The antibody Fv covers a patch of strands and loops on a DUF6233 domain-containing protein from Streptomyces, where acidic and basic side chains lie among hydrophobic ones. Every structure and binding outcome here is a computed prediction, and none comes from an assay.

Target sequence: MNELPPDPPRLRAILSHLDQQLATTETIATYLRLQREAVHRALTAADPAPTPQQRPQSPSRPKSAYISEQAIHQGHPLGCTVHVGGCVMATRPVTGLTAEEARGALSKDARFFHPCEFCRPDTALGILE

Starting design: VH: QVQLQQSDAELVKPGASVKISCKASGYTFTSYRMHWAKQKPEQGLEWIGYIYPKNGDTKYNEKFKGKATLTADKSSSTAYMQLNSLTSEDSAVYFCKRGILPHWGQGTTLTVSS VL: DIQMTQSPASLSVSVGETVTITCRASENIDNRVAWYQQKQGKSPQLLVYAANNLQDGVPSRFSGSGSGTQYSLKINSLQSEDFGSYYCQHIDDTLLTFGGGTRLEIK

Folding the sequences together gives this model.
């Protein structure tokens, strides 16, 4: 690992490659954190009722400015749709996002995070295309 | 406002190819998938596929793989559908449609002469 | 792939009657359904989205309902301008699937 070439051109090529690998890994890590959060929420919803004072009457939806919805469809298991909070097109369970988290998801990795075509969270966040 | 203007009706011979265009205006072309649908006379709508102009991604109904090829030109805000090896079964009206929003092109009638 | 089965295929009714058109999905689609009206020679026009949200400008005599695998479009007090074809559609980011359609004839 410490046997690097001595010349700047090859060092720059190696650095560029490593930077690309790091960006890819961070995107995957973000996706996995969101998936992990969805699993934790599902586990909470499936647990036996611990106290009688809790009465869920509607789907468990965070009251966040933005939300991430996991796509469930055949043939496309990867990816999330980001919505503005309260979007009617978010019909499945969702994970809450802050504006900073939503902006990061949509601006850093559009291959994994897609803006909802109906509510346009990218426009609401000021993201230029 | 939002407009999807499709190319004119086509009359073509069997075995030929045709390329139908859908020029978008009044919105950010790269922000929405462009879908295509087929409708034979007095029959229902069939989804052909989409192209996402932002990144060039396509998806096709299996029935239309090999028949249809979807492309997009960001610089002219125009989506295209090419249909190959035409037969009389390809005679239909073809629509472009922007995503899940209520915007459809006016339709392009394709007639394949027998 | 998700299949949408629409019924009836055709219906002949009088002005003023109430009509219900149904659409059954091959699996739960979580209210991801839209309804369209298509007049002959025209493009489809959106009536209802996300199962029960009425599109702006659509008369209140139209309504959508349902959940899971079964969804309906209801037209109260049918008007002569309501004749034409009606389609349900599953809405997905990667797939769009249309029902077979219902031809509504007014007599």
């Amino acid at each position: 690992m410490n046997e690097l070439p001595p010349d700047p051109p090859r060092l720059r090529a190696i650095l560029s490659h490593l930077d690309q690998q790091l960006a890819t890994t961070e995107t995957i890590a973000t996706y996995l954190r969101l998936q992990r959060e969805a699993v934790h929420r599902a586990l909470t919803a499936a647990d036996p009722a611990p106290t009688p004072q809790q009465r869920p009457q509607s789907p468990s939806r965070p009251k966040s400015a933005y939300i991430s919805e996991q796509a469930i469809h055949q043939g496309h298991p990867l990816g999330c749709t980001v919505h503005v909070g309260g979007c009617v097109m978010a019909t499945r369970p969702v994970t809450g996002l802050t504006a900073e988290e939503a902006r990061g998801a949509l601006s850093k990795d559009a291959r994994f995070f897609h803006p909802c075509e109906f509510c346009r969270p990218d426009t609401a966040l000021g993201i230029l295309e | 406002q939002v407009q999807l203007q499709q190319s004119d009706a086509e009359l073509v011979k069997p075995g030929a190819s045709v390329k139908i265009s859908c020029k978008a205006s009044g919105y950010t072309f790269t922000s929405y998938r462009m879908h295509w649908a087929k409708q034979k006379p007095e029959q229902g709508l069939e989804w052909i596929g989409y192209i996402y102009p932002k990144n060039g991604d396509t998806k096709y109904n299996e029935k239309f793989k090999g028949k249809a090829t979807l492309t997009a030109d960001k610089s002219s805000s125009t989506a295209y559908m090419q249909l190959n090896s035409l037969t009389s079964e390809d005679s239909a009206v073809y629509f472009c449609k922007r995503g899940i929003l209520p915007h459809w092109g006016q339709g392009t009638t394709l007639t394949v002469s027998s | 792939d998700i299949q949408m089965t629409q019924s009836p295929a055709s219906l002949s009714v009088s002005v003023g009657e109430t009509v219900t058109i149904t659409c059954r999905a091959s699996e739960n689609i979580d209210n991801r359904v839209a309804w369209y009206q298509q007049k002959q020679g025209k493009s489809p026009q959106l009536l209802v989205y996300a199962a029960n949200n009425l599109q702006d400008g659509v008369p209140s005599r139209f309504s959508g309902s349902g959940s899971g695998t079964q969804y309906s479009l209801k037209i109260n007090s049918l008007q002569s301008e309501d004749f034409g074809s009606y389609y349900c559609q599953h809405i997905d980011d990667t797939l769009l699937t249309f029902g077979g359609g219902t031809r509504l004839e007014i007599k």

Numbering is sequential along each chain, not an antibody scheme. Binder residues are marked VH or VL, and all others belong to the target. Initially, VH meets E117, F118 and R120, VL meets E69, H73, T91 and R92, and both touch M89. Each round mutates the parent sequence, the best design so far.

## Round 1

Versus the parent sequence, VH S31T + VH I100L is predicted to bind about equally well. In CDR-H1, VH T31 keeps the hydrogen bond to R120, made through backbone. In CDR-H3, VH L100 trades contact with M89 for a backbone bond to E117. The parent stays.

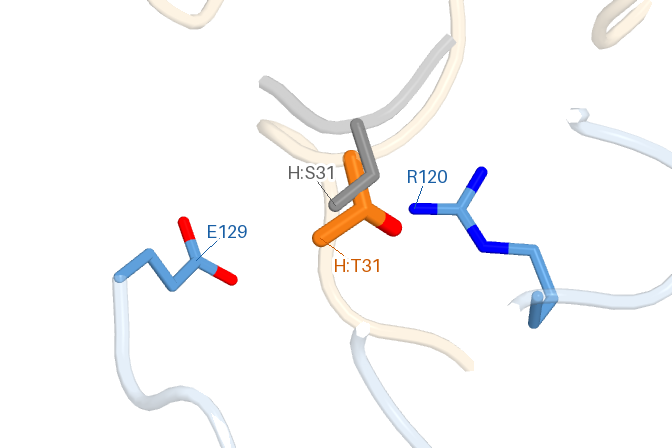
VH S31T near target R120 and E129, with the old side chain gray, the new one orange and target residues blue. Dashes in these pictures mark polar contacts in a single prediction; a bond that most other predictions lack is treated as absent in the text.

## Round 2

Introduce VH S31G + VH I100M + VL D30Y + VL T94G and the prediction is no real shift in binding. In CDR-L1, VL Y30 gives up a salt bridge to R92 but lies against T91, R92 and P93. VL D92 picks up a bridge to R92, perhaps compensating. VH G31 keeps its R120 bond, VH M100 behaves like the leucine, and VL G94 loses H73. Nothing is carried forward.

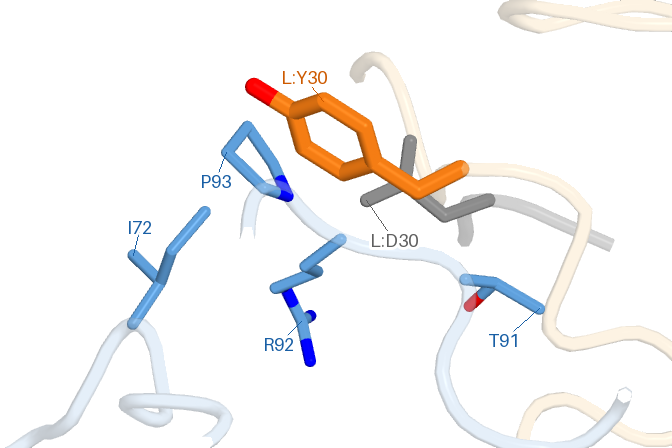
VL D30Y with target I72, T91, R92 and P93.

## Round 3

For VL R32K, predicted binding is higher. This CDR-L1 lysine keeps the salt bridge to E69 and hydrogen-bonds to the M89 backbone in place of T91. Its compact charged tip may fit this polar site better than arginine's broad one, despite the like charge of R92 nearby. This becomes the parent sequence.

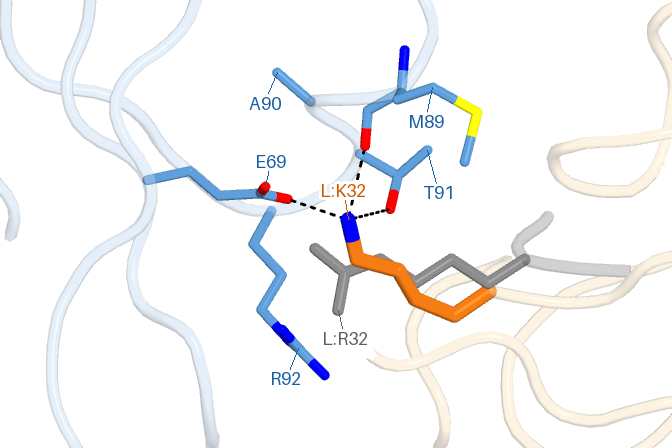
VL R32K among target E69, M89, T91 and R92.

## Round 4

The binder is altered by VH Y32I + VH K54V + VH G99L + VL E27D, and its predicted grip loosens. In CDR-H1, VH I32 still touches E117 but loses the tyrosine's contact with R120. The other positions only graze the target at most, so that loss is a plausible, unisolated cause. The parent stays.

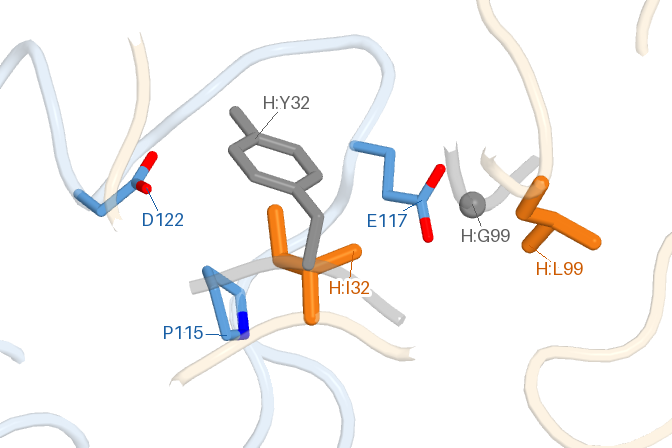
VH Y32I and VH G99L near target P115, E117 and D122, with the old binder laid onto the new pose.

## Round 5

Versus the parent sequence, VL Y49F is expected to bind about as well. This framework ring loses V88 but still rests against M89 and F118, suggesting that hydrophobic contact matters more here than the hydroxyl. Tyrosine is retained.

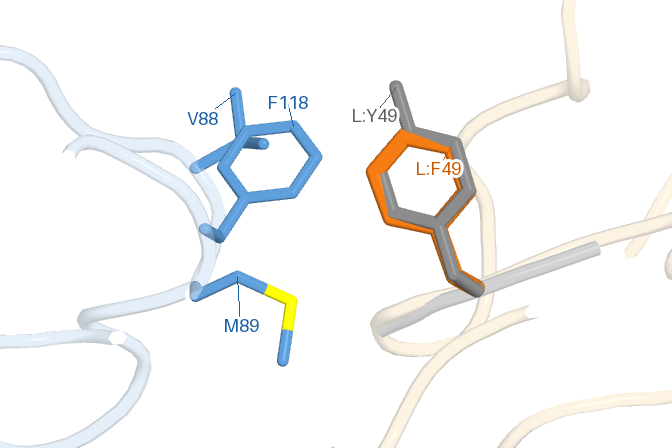
VL Y49F beside target V88, M89 and F118.

## Round 6

Introduce VH S31G + VH Y32M + VH G99T + VL Y49I and predicted binding declines. VH M32 and VL I49 keep their predecessors' partners, and VH T99 adds a hydrogen bond to E117. However, the bond from VH 31 to R120 disappears, and VH R98 now sits near that like charge. A less favorable setting for R120 may be responsible. The parent stays.

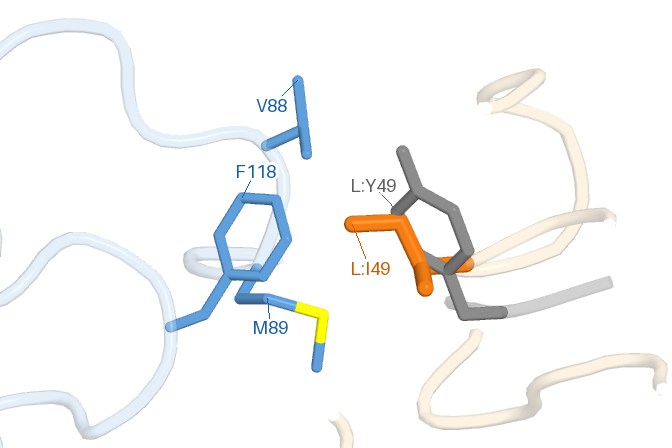
VL Y49I with target V88, M89 and F118.

## Round 7

For VH S31G + VH Y32D + VL D30Y + VL D93H, computed binding is higher. VH D32 forms a salt bridge with R120 where tyrosine only leaned on it, although acidic E117 is close and loses its bridge to VH R33. In CDR-L3, VL H93 replaces a hydrogen bond to T81 with one to the L78 backbone and nestles against L78, G79 and H114.

VH G31 and VL Y30 preserve their backbone bonds. The new charge pair and the histidine's fit are plausible sources of the gain, but neither is isolated. All four mutations enter the parent sequence.

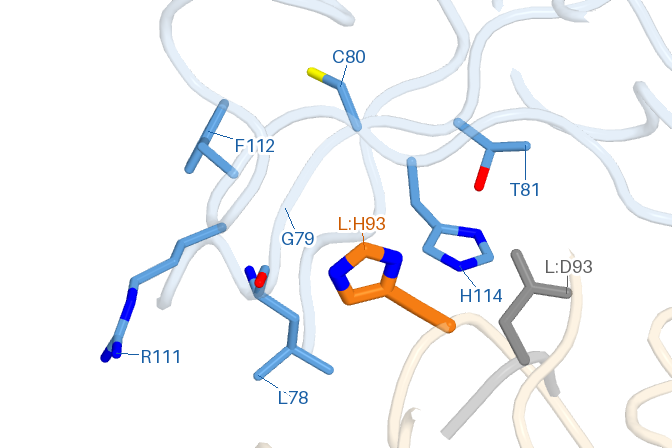
VL D93H among target L78, G79, T81 and H114.

## Round 8

The binder is altered by VL K32Y, and its modelled grip loosens sharply. Tyrosine hydrogen-bonds to E69 and the M89 backbone, but cannot form the E69 salt bridge that both lysine and arginine make. The bridge from VL D92 to R92 also goes. This single mutation suggests that the site needs a positive charge, and lysine stays.

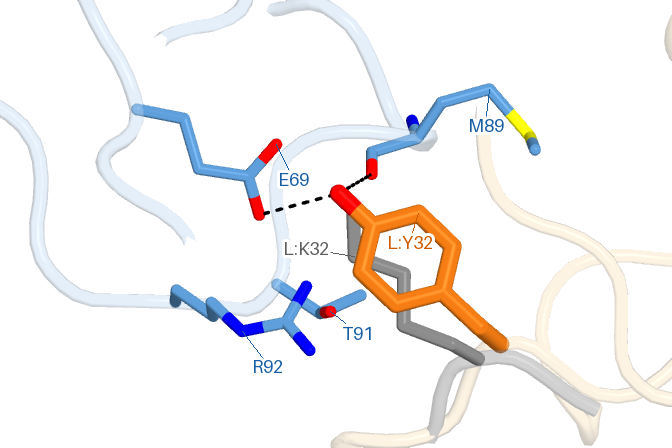
VL K32Y with target E69, M89, T91 and R92.

## Round 9

Versus the parent sequence, VH Y52N + VH R98Y + VH I100T + VL D92Y is predicted to bind far worse. No reliable bound arrangement emerges, so the new contacts are unknown. The mutations remove the isoleucine that lay against M89, E117 and F118 and the aspartate paired with R92, but blame cannot be assigned. The parent stays.

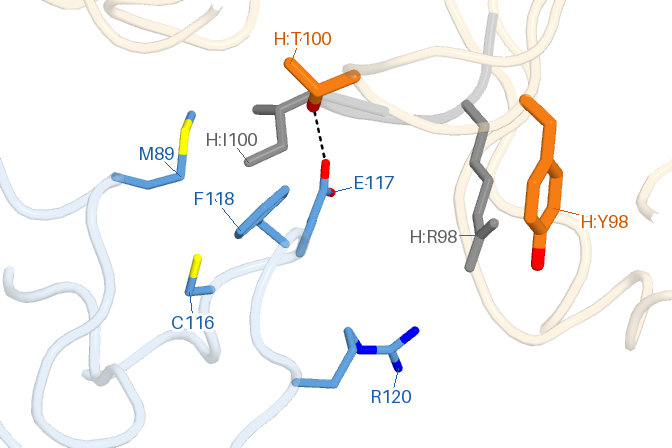
VH I100T and VH R98Y with target M89, E117, F118 and R120.

## Round 10

Introduce VL N31R and modelled binding hardly shifts. In CDR-L1, arginine touches T91 just as asparagine does and finds no acidic partner. The parent stays.

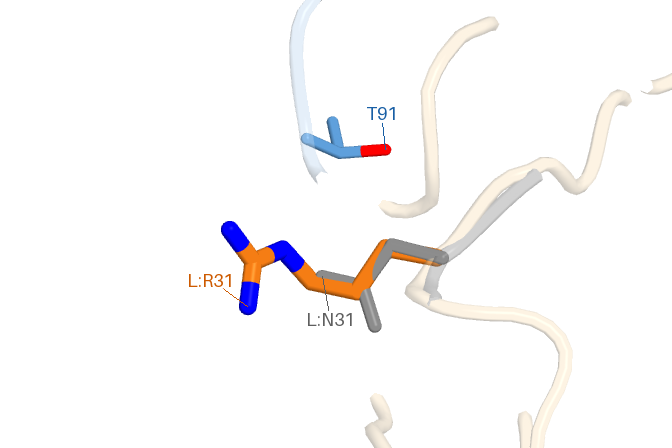
VL N31R beside target T91.

## Round 11

For VL N31R + VL T94G, predicted binding is higher. VL R31 again touches T91, while VL 94 has no lasting target contact before or after, so contacts do not explain the gain. Comparison with round 10 points to the glycine, at least alongside VL R31, perhaps because it lets CDR-L3 settle differently. Both join the parent sequence.

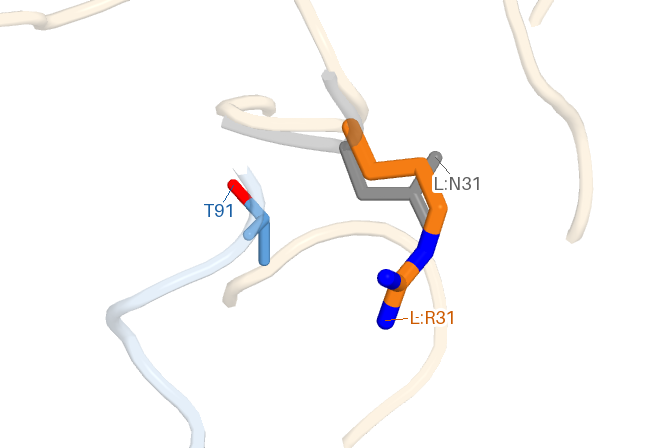
VL N31R and target T91, with the old binder laid onto the new pose.

## Round 12

The binder is altered by VH T28L + VH D57S + VH L101I + VL Y30P, and its predicted grip becomes far looser. In CDR-H2, VH S57 loses the aspartate's salt bridge to R111. VH L28 shifts from L128 to E129, which also gains a bridge to VH K54. VH I101 and VL P30 keep their contacts, though proline may strain CDR-L1. No single cause is isolated, and the parent stays.

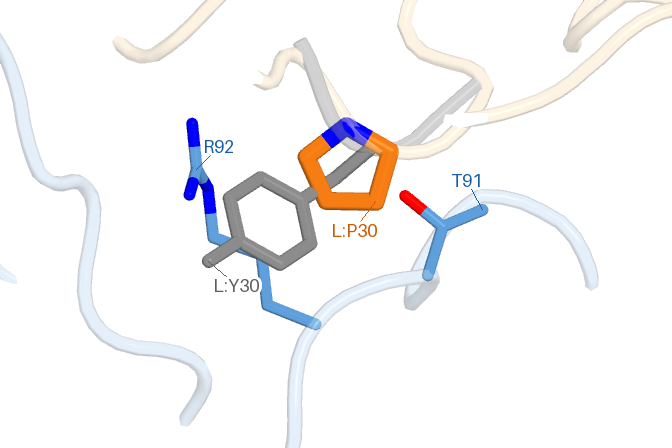
VL Y30P beside target T91 and R92.

## Round 13

Versus the parent sequence, VH R33T + VL H93W is expected to bind worse. VH T33 hydrogen-bonds to E117 but loses H114, as does VH Y52. Tryptophan spreads onto F112, F113 and H114, yet gives up the contact with A71 and hydrogen bond to T81 that histidine makes in this parent. Extra bulk may not repay those losses. The parent stays.

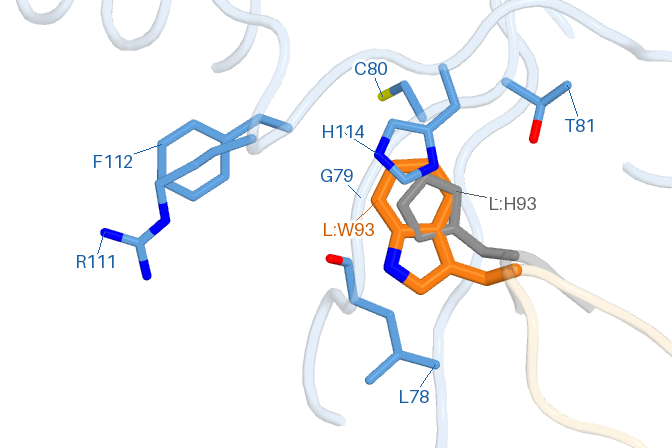
VL H93W among target L78, T81, F112 and H114.

## Round 14

Introduce VH Y52F + VH G99N + VL Y30S + VL H93A and computed binding declines. Of the histidine's partners, the small VL A93 retains only L78, and VH F52 loses H114. VH N99 bonds to E117 and VL S30 to R92, but the backbone bonds from VH R33 and VH I100 to E117 disappear. The losses appear to outweigh the additions, and the parent stays.

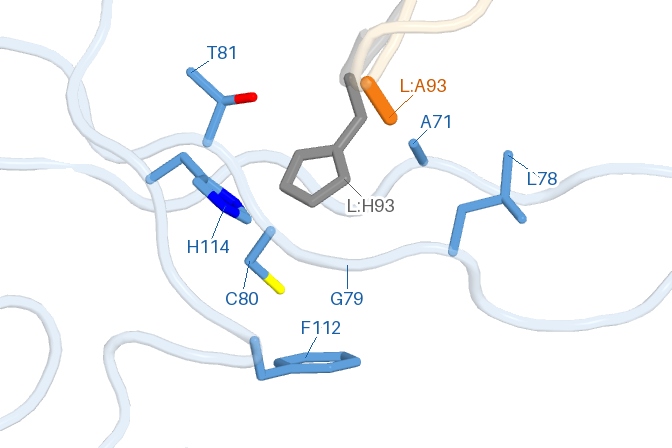
VL H93A with target A71, L78, G79, C80 and T81.

## Round 15

For VH G31Y + VH Y52N, predicted binding is far lower. VH Y31 keeps the R120 bond and adds contact with R120 and E129, while VH T28 loses L128. In CDR-H2, VH N52 only brushes H114, where tyrosine rested against it. Either crowding in CDR-H1 or loss of that ring could matter. The parent stays.

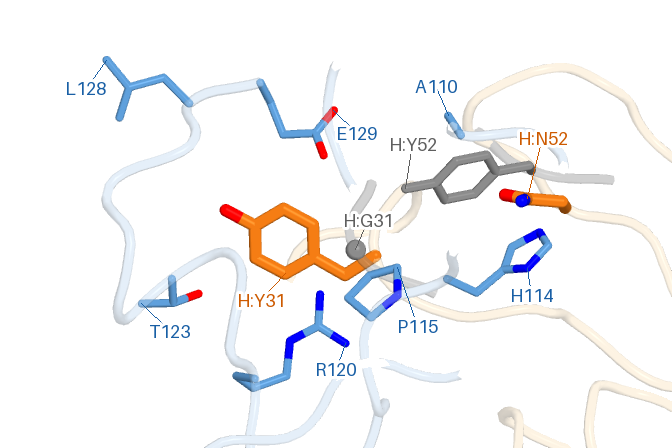
VH G31Y and VH Y52N with target H114, R120, L128 and E129.

## Round 16

The binder is altered by VH G31D + VH D57S, and its expected grip loosens. VH D31 keeps the R120 backbone bond but puts a negative charge near D122. As in round 12, VH S57 forfeits the R111 salt bridge. Both changes look electrostatically unfavorable, though their effects cannot be separated. The parent stays.

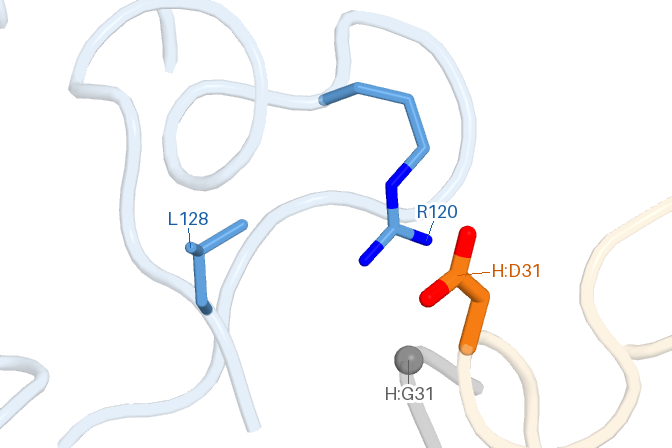
VH G31D near target R120 and L128.

## Round 17

Versus the parent sequence, VH I100L + VL D92G is predicted to bind far worse. Leucine keeps the E117 backbone bond but loses the snug contact with M89, E117 and F118, while glycine removes the bridge to R92. VH I100L was tolerated in round 1, which casts suspicion on VL D92G, although the background differs. The parent stays.

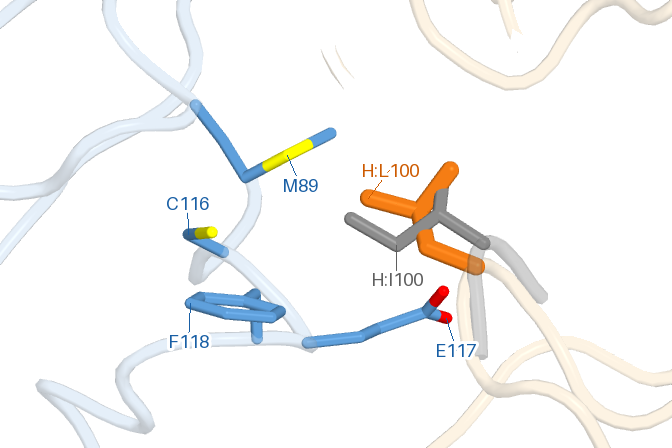
VH I100L with target M89, C116, E117 and F118.

## What the target favors

The best design comes from round 11 and is predicted to bind far better than the start, with a confidently modelled interface. It carries VH S31G + VH Y32D + VL D30Y + VL N31R + VL R32K + VL D93H + VL T94G.

Final design: VH: QVQLQQSDAELVKPGASVKISCKASGYTFTGDRMHWAKQKPEQGLEWIGYIYPKNGDTKYNEKFKGKATLTADKSSSTAYMQLNSLTSEDSAVYFCKRGILPHWGQGTTLTVSS VL: DIQMTQSPASLSVSVGETVTITCRASENIYRKVAWYQQKQGKSPQLLVYAANNLQDGVPSRFSGSGSGTQYSLKINSLQSEDFGSYYCQHIDHGLLTFGGGTRLEIK

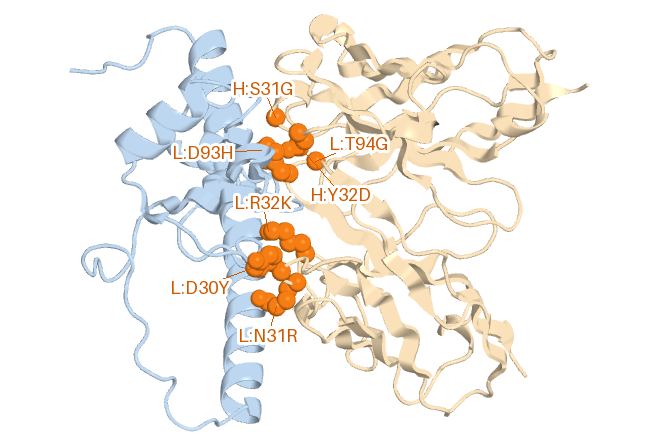
The final complex, target pale blue and binder pale orange, with side chains that differ from the start as orange spheres.

The predictions favor matched charges around a hydrophobic contact. The clearest preference is lysine at VL 32, facing E69. Grouped mutations also support aspartates at VH 32, VH 57 and VL 92, facing R120, R111 and R92 respectively. M89 and F118 suit the nonpolar surfaces of VH I100, VH L101 and an aromatic ring at VL 49.

More tentatively, the predictions favor histidine at VL 93 against L78 to T81, VH R33 and VH Y52 against H114, and glycine at VL 94. Backbone bonds from VH 31 to R120 and VL 30 to T91 survive varied side chains.

They argue against neutralizing the salt-bridging residues, putting a bulky or acidic residue at VH 31, or replacing VH G99, where every substitution comes in a design predicted to bind worse. Added contacts often fail to help when existing ones are lost.